A minibinder against a gammaproteobacterial periplasmic chaperone

An exposed β-strand poses a double problem for a binder: its backbone needs hydrogen-bond partners in the right register, and its side chains need chemically compatible neighbours. On this target, a periplasmic chaperone from Gammaproteobacteria, the site runs from a polar loop through a largely hydrophobic stretch of strand to a basic end.

The target sequence is: MNKRLRITRRFWVGLFLLATSSYSTMVQAGVALGATRVIYPAGQKQVQLGVTNNDDSNTYLIQSWIENSENEKDGRFVITPPLFAMQGKKENILRIIDATNNQLPQDRESLFWVNVKAIPSMDKSKLSDNTLQLAIISRIKLYYRPAKLALAPDQAAEKLTFSRSGSSLTLTNPTPYYLTVTELNAGTRGNDSNLLIVFYVQIMPDDLVMQLHRF

The starting design, a 92-residue minibinder, is: MVKFELEDPDGKIYKFNADYVEITHKSDGTVEIRFIEELNPDRTFYIVLLATRAKKIPGPERKYRFPADDEELMEKLDEIGEIFGFKIRKIE

Every structure and effect described here is predicted by computation, not measured. Target residues are labelled as such, and all others belong to the binder.

At the start, the binder's fourth strand lies along the target strand. T44, Y46, V48, L50 and T52 make backbone hydrogen bonds with target R139, I137, A135, Q133 and T131, respectively. P9, Y14, I47, L49 and F86 gather around target L132 and L134.

Trial 1, E32K+F86Y, yields a binder predicted to grip the target less firmly than the starting design. E32, on the third strand, has no steady target contact, while the loop residue F86 rests against target L132. An added hydroxyl may suit that leucine poorly, but the variant cannot be placed reliably, and the charge reversal could also matter. Neither substitution is kept.

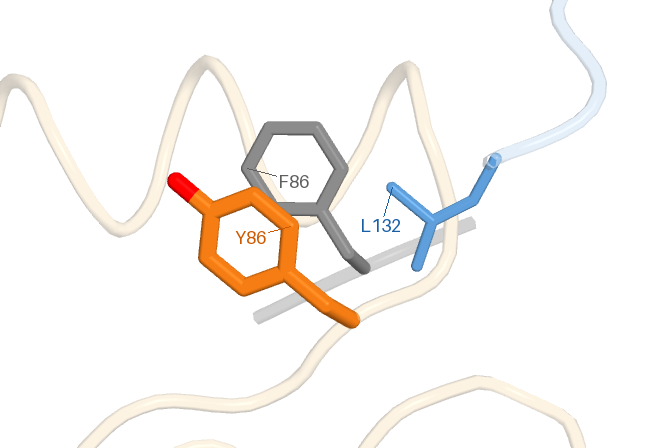
F86Y beside target L132, with the old side chain in gray, the new one in orange and the target in blue. These views use one predicted model apiece and draw its polar contacts as dashes; the text counts only contacts that most of the models share.

With E32Y+F45L+V48I in trial 2, the complex is predicted to form far less readily. In the starting design, F45 grazes target I136, I137 and S138, and V48 lies against target A135. The variant has no dependable pose. Both fourth-strand substitutions preserve hydrophobic character, so shape may matter here, although E32Y cannot be ruled out.

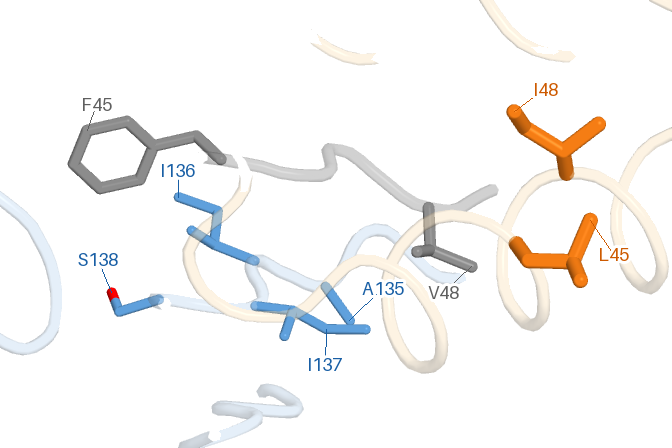
F45L+V48I overlaid on the earlier pose, near target A135, I136, I137 and S138.

The R43L+F45L variant of trial 3 is expected to be a far worse binder than the starting design. R43 originally lies against target I140 at the beginning of the fourth strand. The two leucines remove a long charged side chain and an aromatic ring, which may deprive this end of support, but no reliable complex emerges to show it.

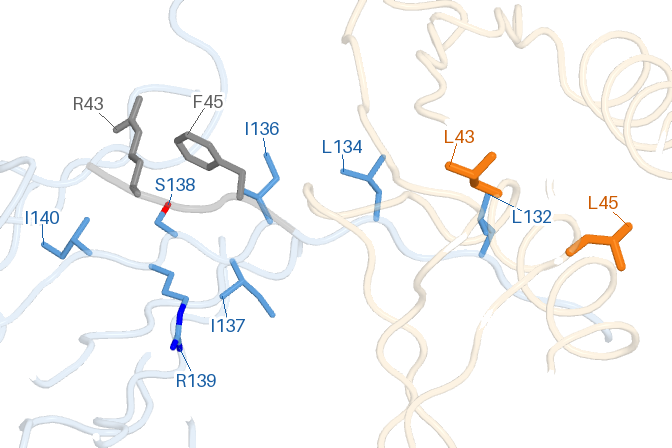
R43L+F45L superimposed on the earlier pose, along the target strand around I136 and I140.

Trial 4, L49Y+A51F+F84W, gives a binder modelled to hold the target less firmly. L49 had covered target L132 and L134, whereas Y49 pairs with the backbone of target A135 and touches target I137. F51 meets target Q133, W84 on the helix loses target N130, and I47 leaves target L134. Since target A135 was the partner of V48, the added bulk appears to push the strand out of register.

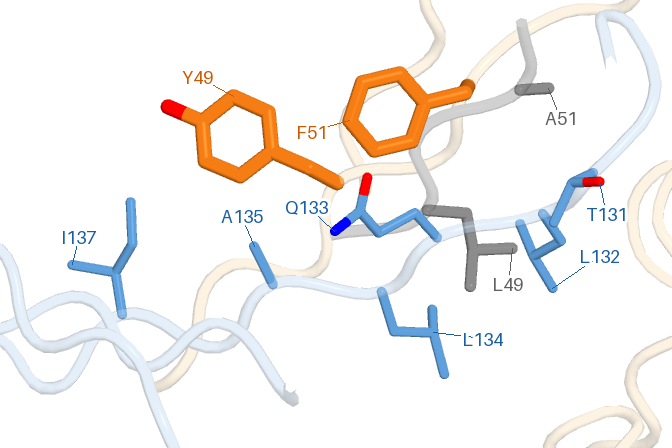
L49Y+A51F with target T131 through A135 and I137.

Upon T44I+F84W in trial 5, the complex is expected to form much less readily. T44 had paired with target R139, and F84 had leaned on target N130. Isoleucine removes a hydroxyl beside a charged residue, and tryptophan adds bulk beside the target loop. Either could be unfavorable, and the pose is too uncertain to separate them.

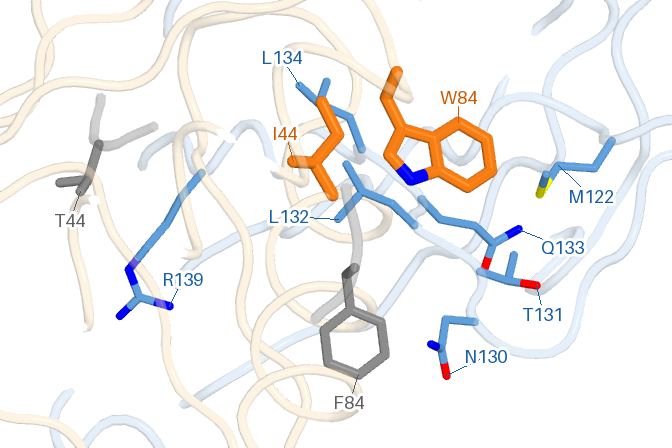
T44I+F84W laid onto the earlier pose, with target residues including N130 and R139.

In trial 6, the P9L+E32Q+L39Y variant is predicted to be a worse binder than the starting design. P9 sits in a loop against target L132, and L39, on the third strand, only brushes target Y200. Losing proline may loosen that loop, though the new contacts cannot be established.

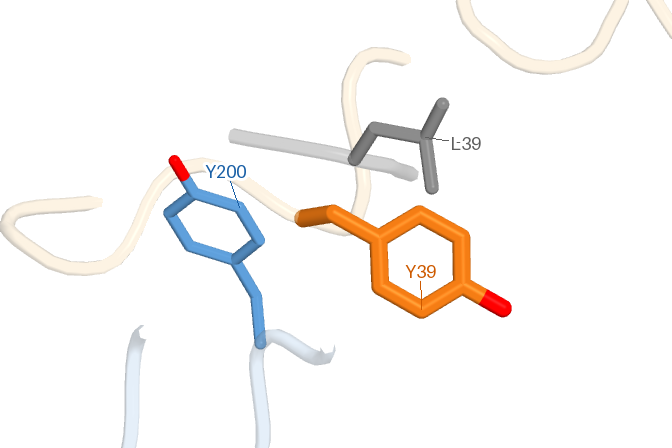
L39Y beside target Y200.

Trial 7, L50I+A54D+F84M, yields a binder with a weaker predicted grip. I50 keeps the backbone bond to target Q133, and M84 still meets target N130. In the loop after the fourth strand, D54 gains a backbone bond to target D129 but brings two negative charges together. Their repulsion plausibly outweighs the new bond, although A54D is not tested alone.

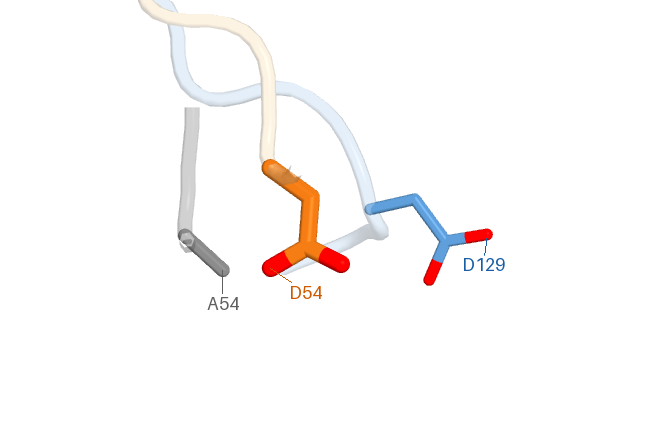
A54D next to target D129.

With L39I+T44A+F45L in trial 8, the modelled complex forms far less readily. Alanine trims the side chain that lay against target R139, while the other substitutions alter light contacts with target Y200 and target I136 to S138. No trustworthy pose results. F45L again accompanies a large loss, which makes it a suspect without isolating it.

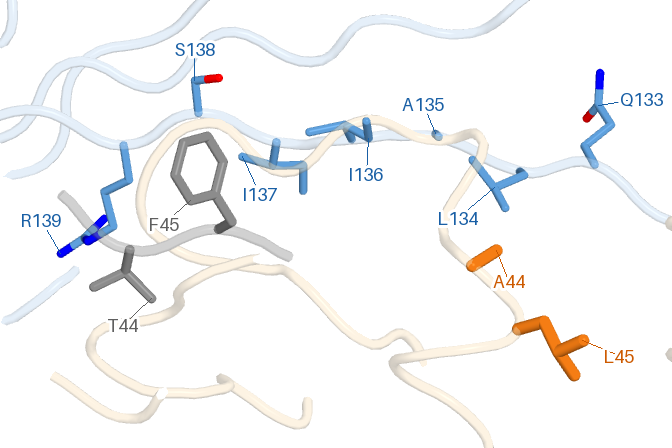
T44A+F45L overlaid on the earlier pose, along target Q133 through R139.

The T44E+L50A+A51E variant of trial 9 is, by prediction, probably a worse binder than the starting design. The binder shifts, losing the backbone bonds from positions 44, 50 and 83, and L49 leaves target L134. E44 could in principle pair with target R139, but here it only skims target S138. A new contact between T52 and target L132 seems not to compensate.

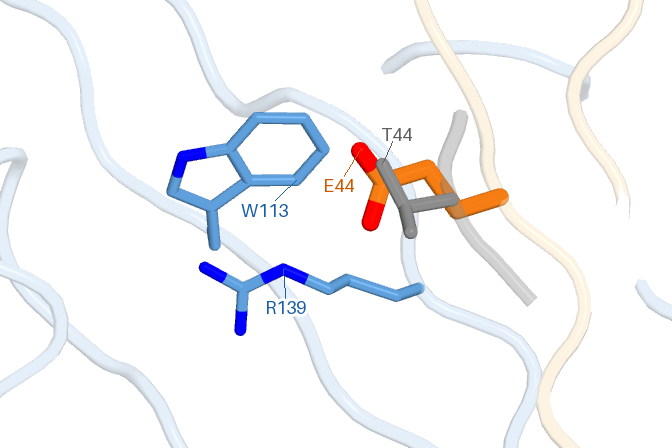
T44E with target W113 and R139.

Trial 10, A51Y+A54N+I83T, produces a binder computed to grip less firmly. In a shifted pose, neither Y51 nor N54 holds a steady contact, and T83 lacks the helix's backbone bond to target N130. F84 gains target T131, but P41 loses target K141 and Y200. Substitutions at one end of the interface thus seem able to unseat the other.

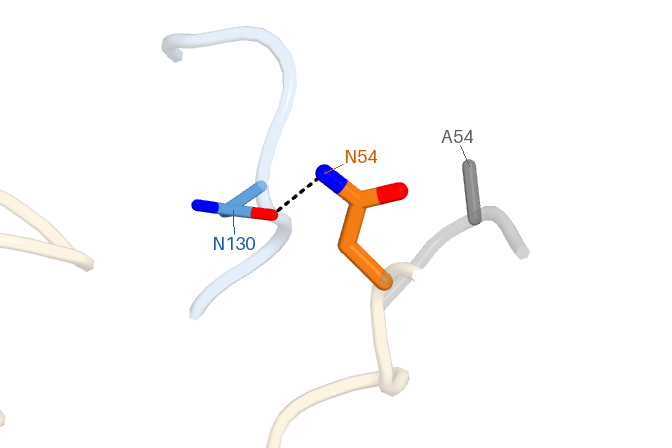
A54N near target N130, with the old binder laid onto the new pose.

Upon Y14L+R43W in trial 11, the complex is predicted to form far less readily. Y14, on the second strand, had contacted target L134, and R43 had contacted target I140. A rigid indole may be a poor substitute for a flexible, charged arginine, but without a reliable pose this trial cannot assign the loss.

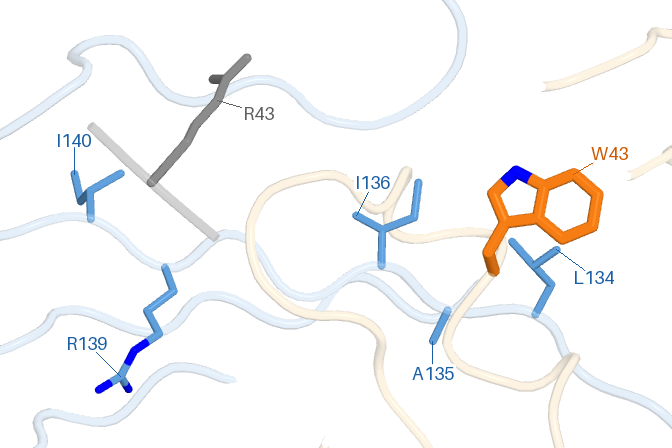
R43W superimposed on the earlier pose, with target residues including R139 and I140.

In trial 12, the L50G+A51Q variant is expected to be a worse binder than the starting design. G50 bonds to the backbone of target T131 instead of target Q133, and Q51 only grazes the target loop. Y46 loses its bond to target I137, and L49 leaves target L134. Glycine is flexible and a poor strand former, which may let the pairing slip.

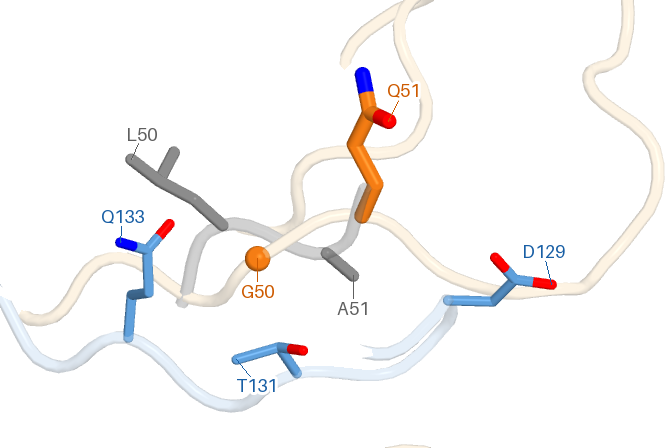
L50G+A51Q with target D129, T131 and Q133.

Trial 13, T52A+A54G+I83R, yields a binder predicted to hold on less firmly. The backbone bonds to target T131 and N130 disappear, as do the contacts of F84 with target N130 and I47 with target L134. D42 gains a salt bridge to target R37, apparently too little to offset the fraying at the target loop.

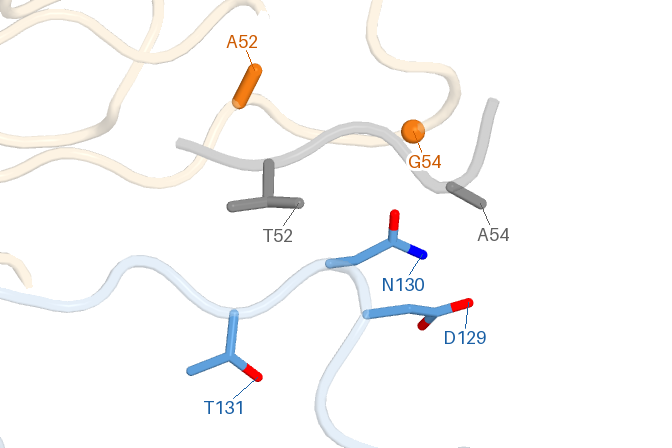
T52A+A54G beside target D129, N130 and T131.

With R43M+F45M in trial 14, the complex is expected to form much less readily, and the starting design remains the best design so far. The variant cannot be positioned with confidence. Methionine offers flexible hydrophobic bulk but neither charge nor a ring. As with the leucines of trial 3, hydrophobicity alone seems insufficient for this pair opposite target I136 to I140.

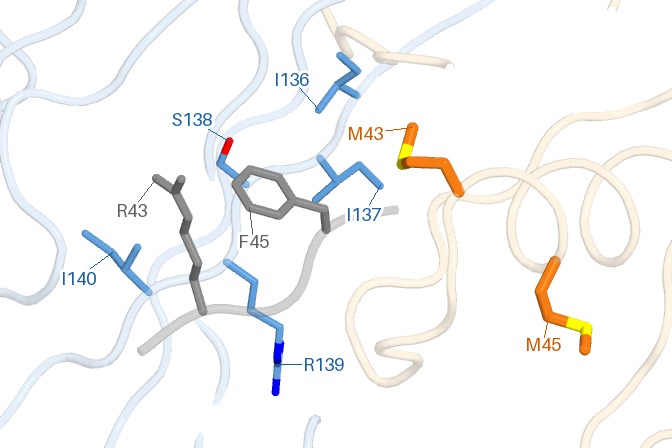
R43M+F45M overlaid on the earlier pose, along target I136 through I140.

The I36R+T44E+Y46E variant of trial 15 is predicted to be a better binder than the starting design, and becomes the best design so far. E44 keeps the backbone bond to target R139, adds a salt bridge to it and lies against target W113. E46 retains the backbone bond to target I137 but gives up the tyrosine's packing. Elsewhere, D10 gains a salt bridge to target K126. On the third strand, position 36 had no steady contact and now puts a positive charge near target R139. Charge pairing through E44 is a plausible source of the gain, though it is not isolated. The same substitution makes no salt bridge in trial 9, so its value may depend on the rest of the strand staying paired.

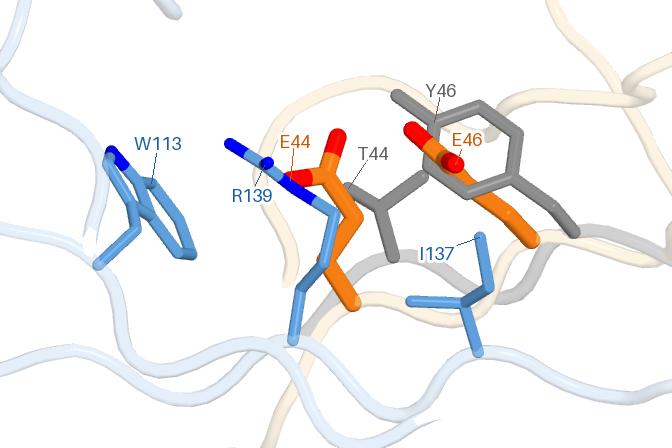
T44E+Y46E with target W113, I137 and R139.

Trial 16 adds E37K+E46Q+R53L to that design and yields a binder modelled to grip far less firmly. E37 and R53 had only brushed target M26 and N130, respectively, while E46 paired with target I137. Removing two acidic groups and adding a lysine may spoil the charge balance near the site's basic end, but there is no dependable pose to confirm this. The substitutions are dropped.

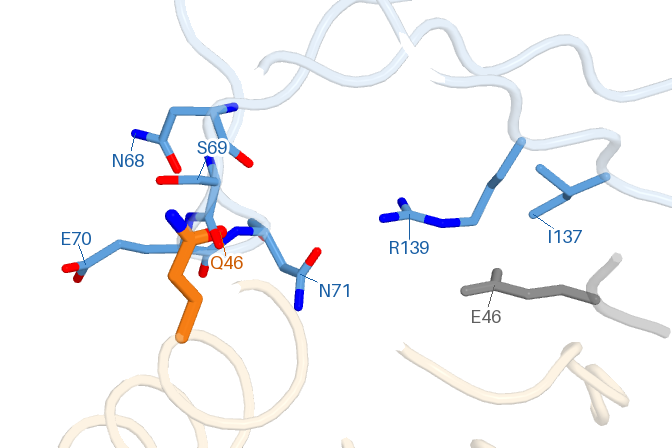
E46Q laid onto the earlier pose, with target N68 through N71, I137 and R139.

Upon E38K+I83M in trial 17, the complex is predicted to form more readily than with the trial 15 design, and both substitutions are carried forward. Position 38, on the third strand, has no steady target contact before or after. M83 makes the same backbone bond to target N130 as I83, and P41 loses its contact with target T182. The contacts do not explain this gain.

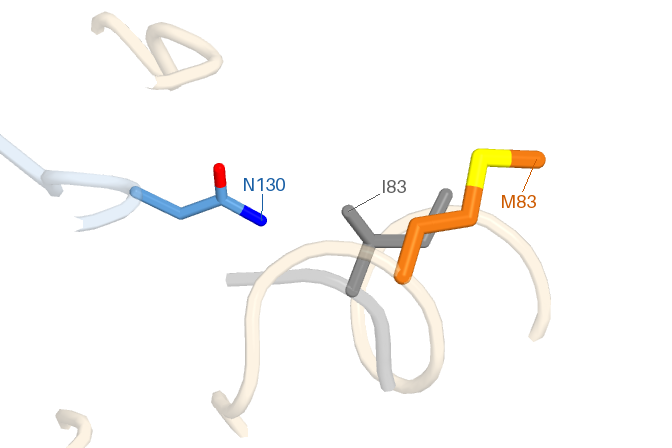
I83M beside target N130.

In trial 18, the Y14L+T52S variant is expected to be about as good a binder as the best design so far, and is not adopted. L14 still touches target L134, and S52 keeps the backbone bond to target T131, although I47 and L49 both lose target L134. This tolerance of Y14L points toward R43W as the problem in trial 11, with the caveat that the surrounding sequence differs.

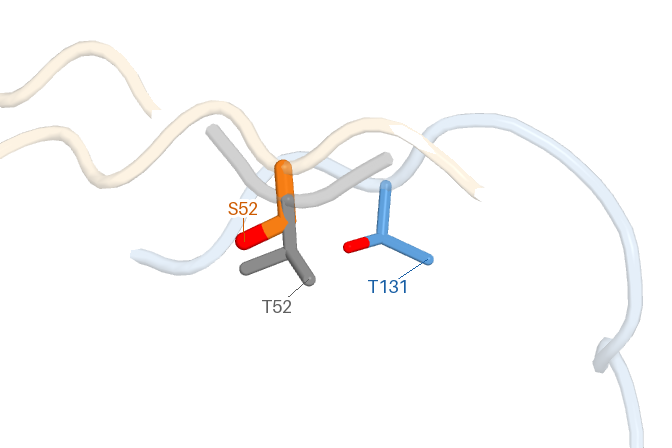
T52S next to target T131.

The best design overall comes from trial 17. It carries I36R+E38K+T44E+Y46E+I83M, has a confidently modelled interface and is predicted to bind far better than the start.

Its sequence is: MVKFELEDPDGKIYKFNADYVEITHKSDGTVEIRFREKLNPDREFEIVLLATRAKKIPGPERKYRFPADDEELMEKLDEIGEMFGFKIRKIE

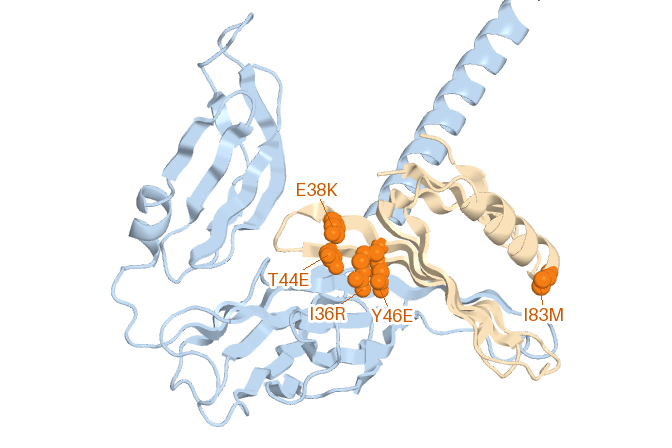
The whole final complex, with the target in pale blue, the binder in pale orange and side chains that differ from the start as orange spheres.

For this target, the predictions favor a binder strand held in register, with positions 44, 46, 48, 50 and 52 bonded to the backbone of target R139, I137, A135, Q133 and T131. Some of these positions allow a choice of side chain, as glutamate at 46 and serine at 52 both preserve the pairing. Around target L132 and L134, the favored surface is hydrophobic, supplied by P9, I47, L49, F86 and tyrosine or leucine at 14.

At the basic end, the predictions favor glutamate at 44 against target R139 and W113, in the company of R36 and E46, with P41 and D42 hydrogen-bonded to target K141. They also favor keeping R43 against target I140 and F45 against target I136: every variant replacing either fares far worse, although none is a single substitution. At the target's polar loop, the preferred arrangement is a small, neutral A54, with M83 and F84 meeting target N130.

The changes to avoid, each seen only in combination, are aromatic bulk at 49 and 51, tryptophan at 84, glycine or alanine at 50, an acidic side chain beside target D129, and loss of the negative charges at 37 and 46. In these predictions, a new contact does not make up for disrupted strand pairing.